Fitting a nanobody to the strands of a DUF2218 protein

Exposed β-strands pose a mixed chemical problem: their greasy side chains favor burial, while their backbone groups and charged neighbors need polar partners to replace water. A nanobody meets such a surface on this target, a DUF2218 domain-containing protein from an unclassified Rathayibacter. Every structure here is modeled, and every verdict on binding is a prediction drawn from those models, not a measurement.

Target sequence: MIALRADVGGLDSRALPELLRRLRRHRHVQVGGRQWIAVLPEVGSVLLTDGAELVLDVLVERRALLPIVIDALEAELRRDGFRERLALRWSTPDAVPVPFR

Starting nanobody: QVQLQESGGGLVQPGGSLRLSCIASGRTSSLLLIGWFRQVPGKERTFVSGIVMDSRPNYYVNSVKGRFTISRDRAKNTVYLQMNSLKPEDTAVYYCAAASENSDNWYWGQGTQVTVSS

Modelled complex:
């Protein structure tokens, strides 16, 4: 398992809440005051953390799948008017398990 | 209705390990998540780790880097939290918890005490 992280920047104070609402239209549960687990199409389970920036954490089965998962996340995040407003920074933190908070 | 039963807590020295178990029973087919929360006296419960019950069993959300591992035994309908390299700040009551998607309705176990002290 590989930990994949996306840090979402470039959003102003109005756009970030709108993106969060759109992501939470998928199946989800809220696990903290600013944390949700959502099930995104073609990605799977994603931990959403709303802090200084929106952070998405995903576990990927194999390193070879990283490009596919990254492409699916980019497609989801850039839908419906967010295409050119997002600055995405990708990282692969240390191996599983990956701590949140 | 869903019932959750935790076990495996106890007293351990710093650097030690514990394995918590949560057996789920009842109508578990509608659940999206089974996982673990912890609560220190006087503070709110905080999320530790969880397994999404969706058709993708190989994807897990991990909330503790390098020390805790969550796993599932489908045959026993049991979720495990393996806790290694325990620190005094991990001392808390650990709750198994479960929720359906988009629901404010959570099911909670009774809690199991974990104490890390020399």

Numbering is sequential along each chain, not by an antibody scheme. Target residues are always labeled as such, and all others belong to the binder.

The starting design is the first lead. Its CDR1 leucines, L32 and L33, cover target V29 and its surroundings, while framework F37 and F47 rest on target V31. D54 in CDR2 and E101 in CDR3 form salt bridges with target R27, and N102 hydrogen-bonds to target H28.

Taken alone, the L32→G variant is predicted to bind far less tightly than the current lead. Leucine lies against target R27, H28 and V29, whereas the glycine variant finds no reliable pose. Removing the side chain probably sacrifices that packing and loosens CDR1.

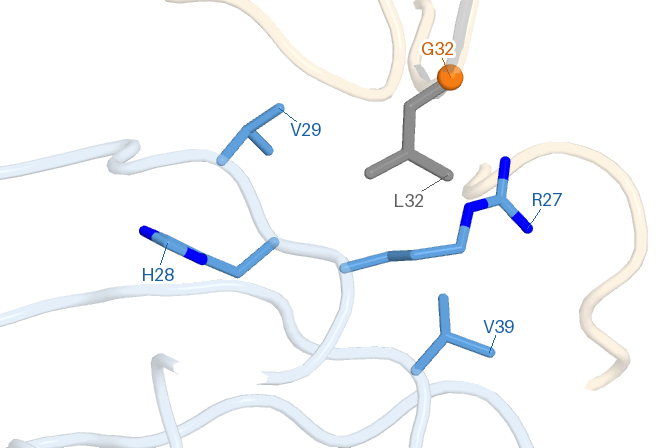
L32→G, overlaid on the earlier pose near target R27, H28 and V29, with the old side chain gray, the new one orange and target residues blue. The close-ups each come from a single predicted structure, whose polar contacts are dashed; some don't hold up in repeat predictions, and the text doesn't count them.

For binding to the target, R56→L + S100→Y is predicted to be harmful. R56 in CDR2 has no steady partner, and S100 in CDR3 only grazes target V29. The variant cannot be placed with confidence, which such sparse contacts do not explain.

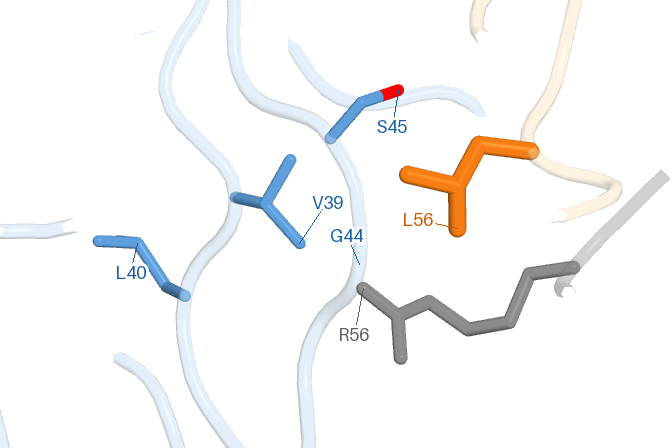
R56→L beside target V39, L40, G44 and S45.

Introduce L33→I + V52→M and what you get is a decline in predicted binding. L33 sits against target V29 and I37, and V52 in CDR2 against target S45, but the variant has no dependable pose. Both replacements remain hydrophobic, so shape may matter at either position.

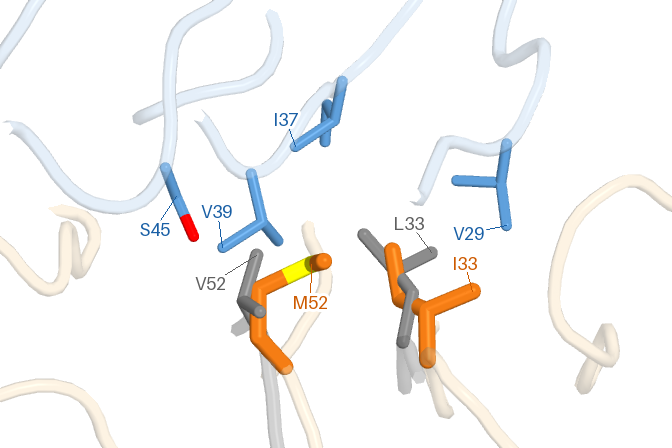
L33→I and V52→M with target V29, I37, V39 and S45.

Y59→R + E101→D is expected to strengthen the complex, and it becomes the current lead. In CDR2, tyrosine's packing on target L59 gives way to an arginine salt bridge with target E61. The shorter acid at 101 still rests on target R27, but trades its salt bridge for a hydrogen bond to the backbone of target H28. The pose shifts, bringing F47 against target P99. Either new polar pairing could contribute.

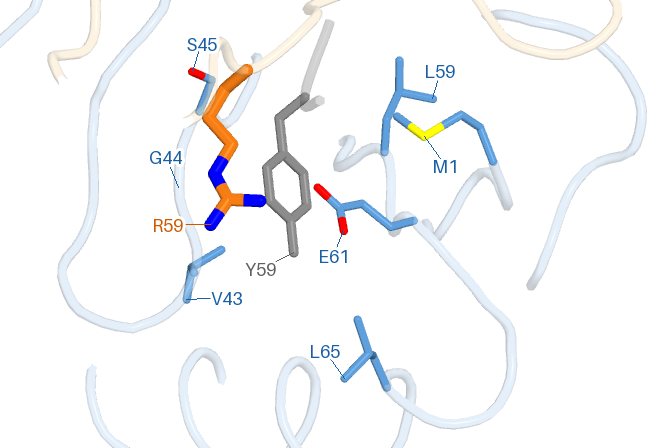
Y59→R among target residues including S45, L59 and E61.

Against the current lead, L33→Y + D54→L is predicted to make a far poorer binder. In this lead, L33 contacts target V29 and D54 merely brushes target V39. No convincing pose emerges afterward. Tyrosine may crowd the leucine's space, though losing the acid could also matter.

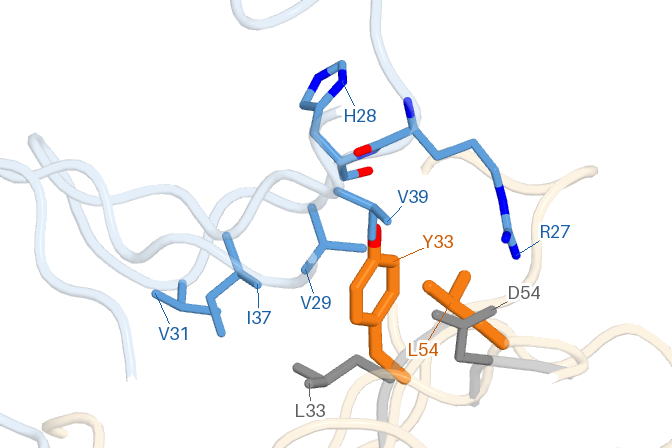
L33→Y and D54→L, overlaid on the earlier pose near target R27, V29, I37 and V39.

The D101→Y + N102→G variant is modeled as binding far less tightly than the current lead. Both original residues hydrogen-bond to target H28, with N102 also pairing backbone to backbone. The variant's placement is uncertain, plausibly because this polar anchor is disrupted.

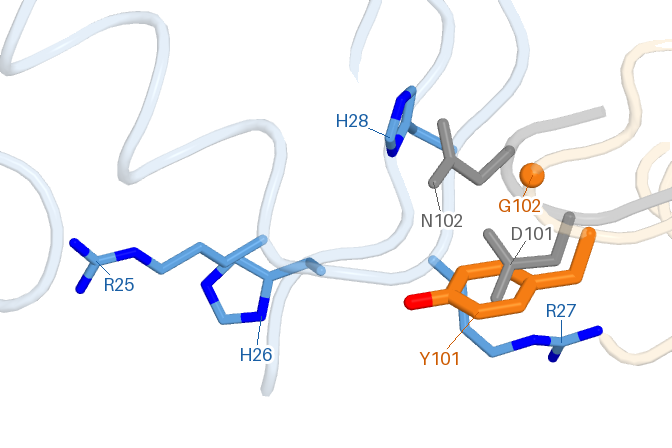
D101→Y and N102→G beside target R25, H26, R27 and H28.

For predicted binding, D101→Y by itself is very harmful. Tyrosine lies against target R27 and hydrogen-bonds to it, but the bond to the backbone of target H28 disappears. As the pose shifts, L32 loses its packing on target R27, and N102 its packing on target H28. A new bond apparently cannot repay that disturbance, and this mutation could account for the previous result without any help from glycine.

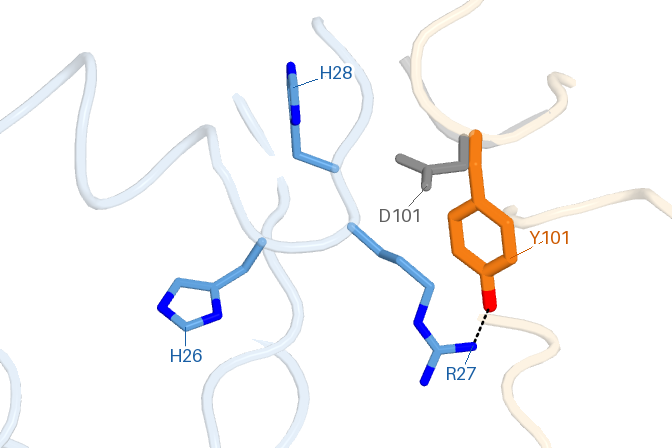
D101→Y with target H26, R27 and H28.

Introduce S100→I and computed binding declines. Serine skims target H28 and V29, while isoleucine skims only the latter, and K65 gains contact with target A95. These small changes offer no clear explanation.

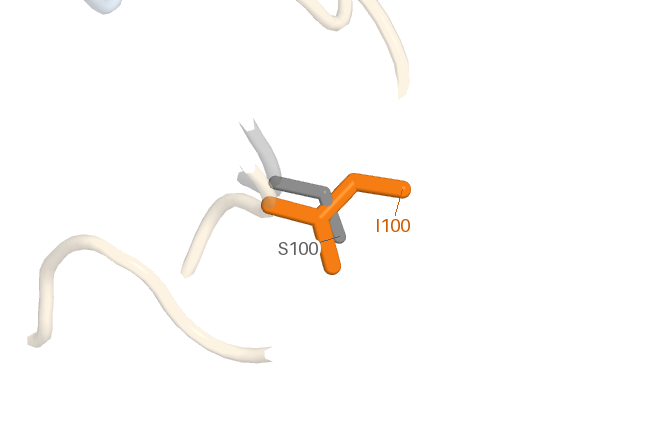
S100→I, with no target residue near enough to draw.

L32→I + S100→H is expected to weaken the complex greatly. Isoleucine keeps leucine's partners, target R27, H28 and V29, and histidine, like serine, hardly reaches target V29. The contacts neither explain the loss nor identify which mutation causes it.

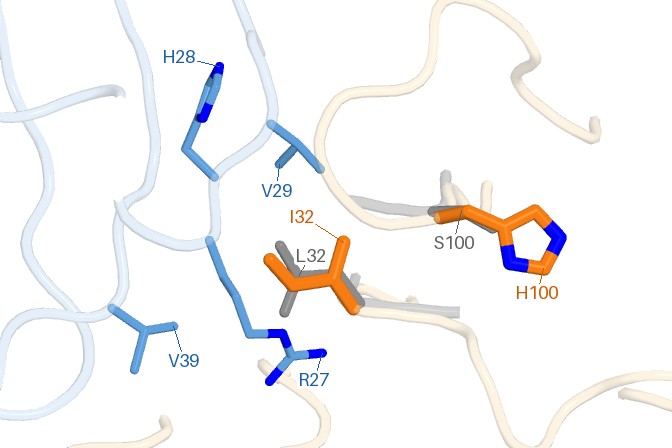
L32→I and S100→H with target R27, H28, V29 and V39.

Against the current lead, P57→V + N102→D is predicted to leave a much poorer binder. P57 in CDR2 has no stable contact, whereas N102 both packs against and hydrogen-bonds to target H28. The variant lacks a trustworthy pose. Aspartate removes a side-chain hydrogen-bond donor and adds charge, which may upset that pairing, while replacing proline may alter CDR2.

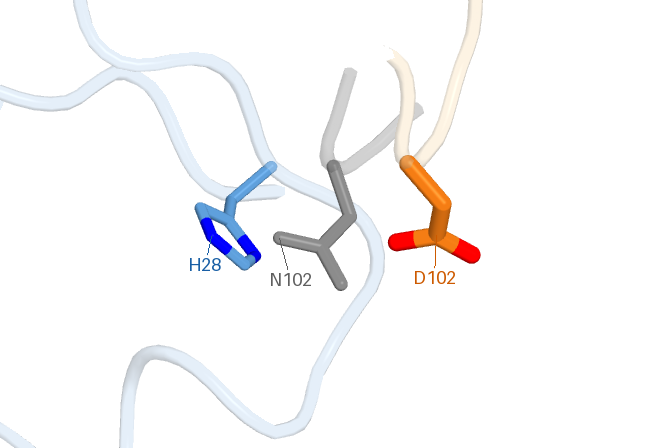
N102→D next to target H28.

The L31→S + L33→E variant may well bind far less tightly than the current lead, by prediction. L31 only brushes target R27, but L33 leans on target V29, and no reliable pose survives their replacement. A carboxylate against valine would probably shed water without gaining a polar partner.

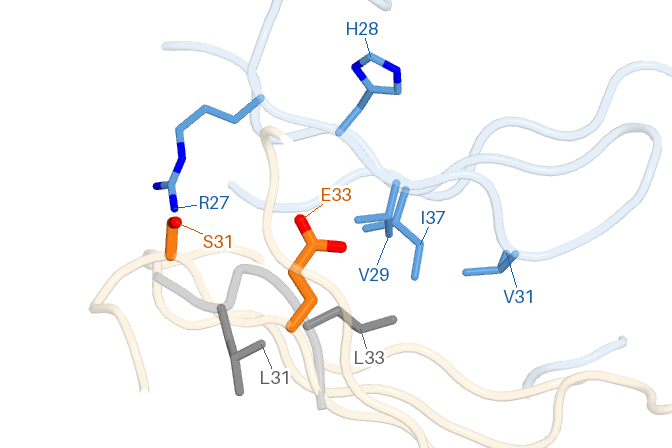
L31→S and L33→E, overlaid on the earlier pose near target R27, V29, V31 and I37.

For binding to the target, L33→R + R59→H is computed to be very harmful. It replaces both the leucine on target V29 and the arginine paired with target E61, leaving the pose unresolved. Charge likely suits the greasy patch poorly, and the shorter, mostly neutral histidine is an unlikely substitute in a salt bridge.

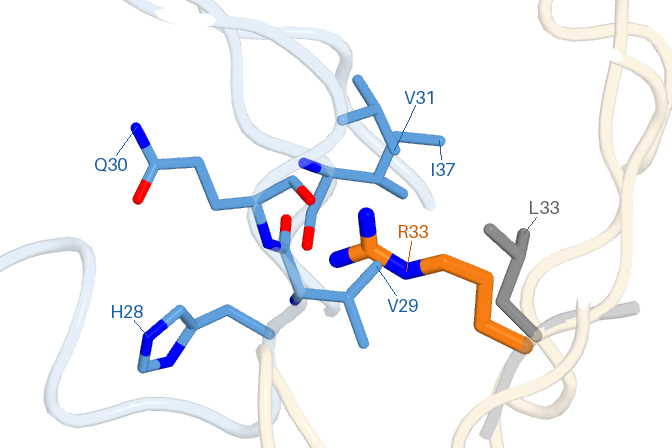
L33→R, overlaid on the earlier pose near target V29, V31 and I37.

Introduce D101→I + N102→R and predicted binding falls steeply. The small polar residues that engage target H28 are again replaced, and the variant cannot be positioned reliably. Isoleucine's side chain cannot hydrogen-bond, and arginine may be too long, or repelled by target R27.

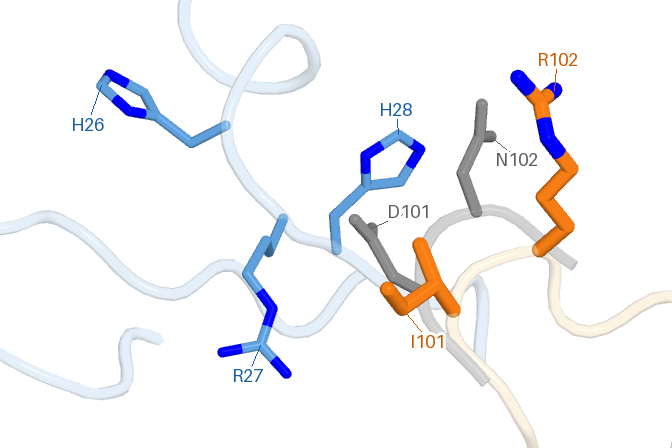
D101→I and N102→R beside target H26, R27 and H28.

R56→G is expected to strengthen the complex, and it is carried into the current lead. Neither residue makes steady contact, but the pose shifts. P57 settles on target G44, and N58 gains a backbone hydrogen bond to target S45 and packing on target V58, while F47 leaves target P99. Glycine's backbone freedom may let its neighbors reach these strands, so a position can matter without touching the target.

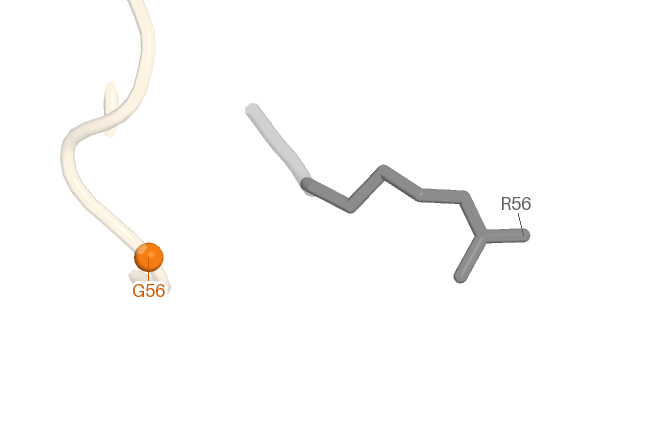
R56→G, with the old binder overlaid on the new pose and no target residue near enough to draw.

Against the current lead, M53→Q + R59→P is predicted to make a better binder, and both mutations are kept. Methionine scarcely reaches target R27, whereas Q53 hydrogen-bonds to it through its own backbone. R59 has already lost its salt bridge in the shifted pose and only grazes target S45, as does proline. N62 gains packing on target L47 and S63 on target L59, and K65 no longer sits near the like-charged target R5. The benefit may come from a reshaped CDR2, but cannot be assigned to either mutation.

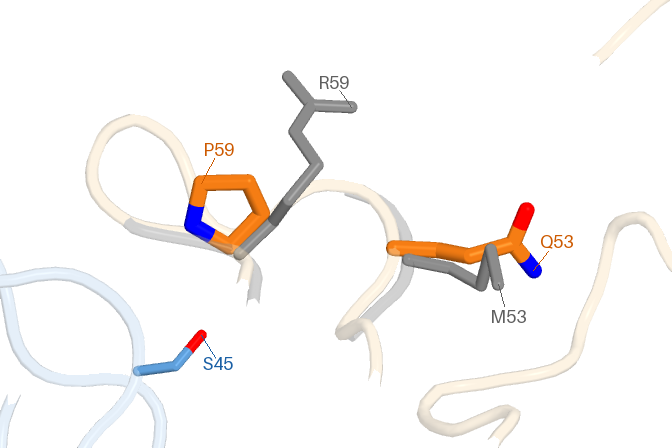
M53→Q and R59→P with target S45.

The V52→F + D101→N variant is predicted to bind far less tightly than the current lead. Phenylalanine exchanges valine's contact with target S45 for target V29, I37 and V39. Asparagine keeps the bond to the backbone of target H28 but stops packing on target R27. Although S55 gains contacts, P57, N62 and S63 lose their packing. The ring may displace CDR2, or the missing negative charge may matter.

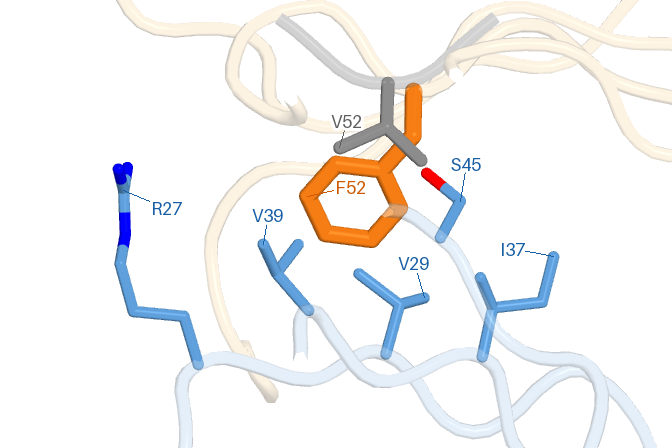
V52→F among target R27, V29, I37, V39 and S45.

For modeled binding, P57→W is very harmful. Proline fits against target G44, while tryptophan finds no steady partner. The pose moves, separating F37 from target V31 and F47 from target L47, and breaking the bond from N58 to the backbone of target V43. Compact, rigid proline probably helps seat the loop.

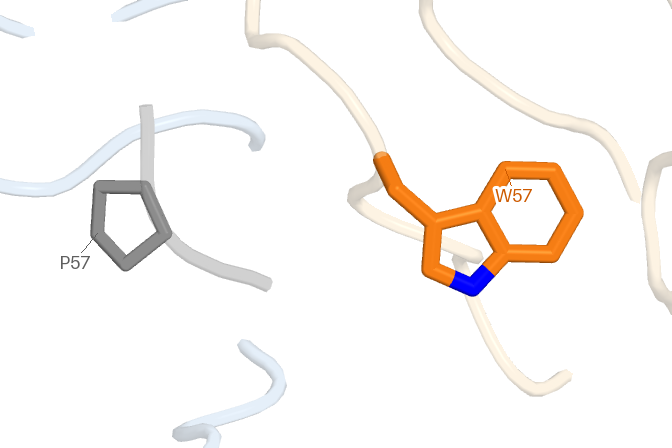
P57→W, with the old binder overlaid on the new pose and no target residue near enough to draw.

Introduce L32→F + N58→T and what you get is a large decline in predicted binding. Phenylalanine adds target V39 to leucine's contacts. Threonine rests on target I37, giving up asparagine's hydrogen bonds to target V43, S45 and E61. In the shifted pose, D54 regains a salt bridge with target R27, but Q53 and D54 lose their backbone bonds to it. Losing the N58 network is a plausible cause, though the ring may share responsibility.

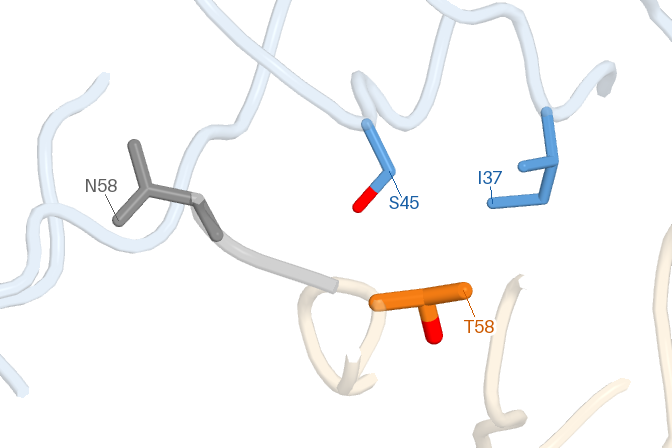
N58→T near target I37 and S45, with the old binder overlaid on the new pose.

S100→R is expected to leave the strength of the complex about unchanged, so the current lead stays. Arginine, like serine, only skims target V29. P59 gains packing on target E61, and N62 moves from target L47 to target L59, which S63 releases. These exchanges may cancel out. Since arginine is tolerated, bulk alone is unlikely to explain the earlier losses involving this position.

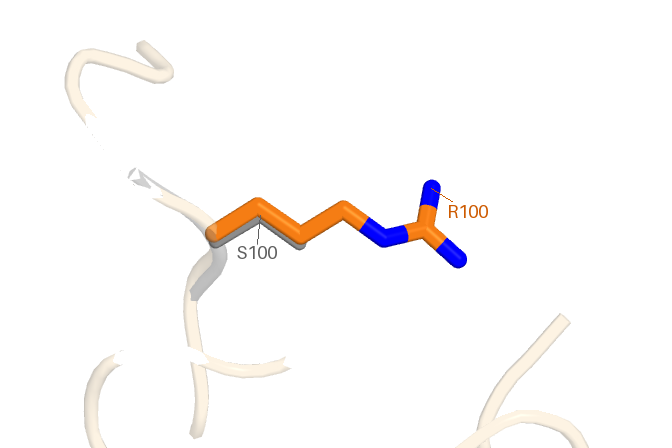
S100→R, with no target residue near enough to draw.

The best design overall carries M53→Q + R56→G + Y59→P + E101→D. It is predicted to bind far better than the start, with a confidently modeled interface.

Final sequence: QVQLQESGGGLVQPGGSLRLSCIASGRTSSLLLIGWFRQVPGKERTFVSGIVQDSGPNPYVNSVKGRFTISRDRAKNTVYLQMNSLKPEDTAVYYCAAASDNSDNWYWGQGTQVTVSS

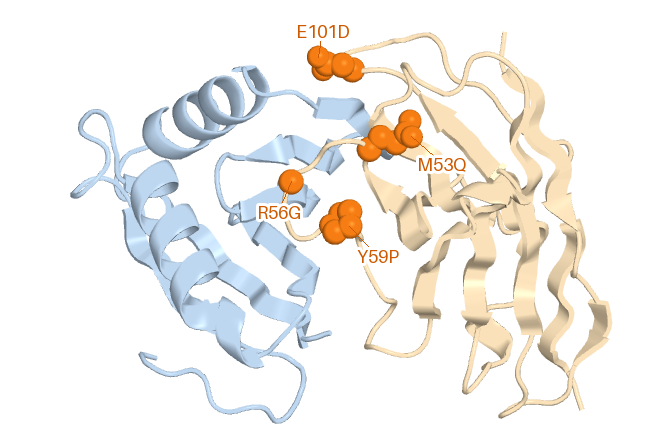
The whole final complex, with the target pale blue, the binder pale orange and side chains that differ from the start as orange spheres.

For this target, the predictions favor a hydrophobic center flanked by hydrogen bonds. Leucines at 32 and 33, supported by F37, F47, V61 and W106, cover target V29, V31, I37 and L47. On one flank, short polar D101 and N102 engage target H28, while the backbones of Q53 and D54 bond to target R27. On the other, flexible G56 and compact P57 appear to position N58 for bonding with target V43, S45 and E61. Position 59 needs no salt bridge in this pose, and nothing tried at 100 improves on serine.

The predictions argue most directly against glycine at 32, tryptophan at 57, isoleucine at 100 and tyrosine at 101. Paired mutations suggest, less firmly, avoiding charge or altered shape at 33, larger side chains at 52, and replacement of the asparagines at 58 and 102.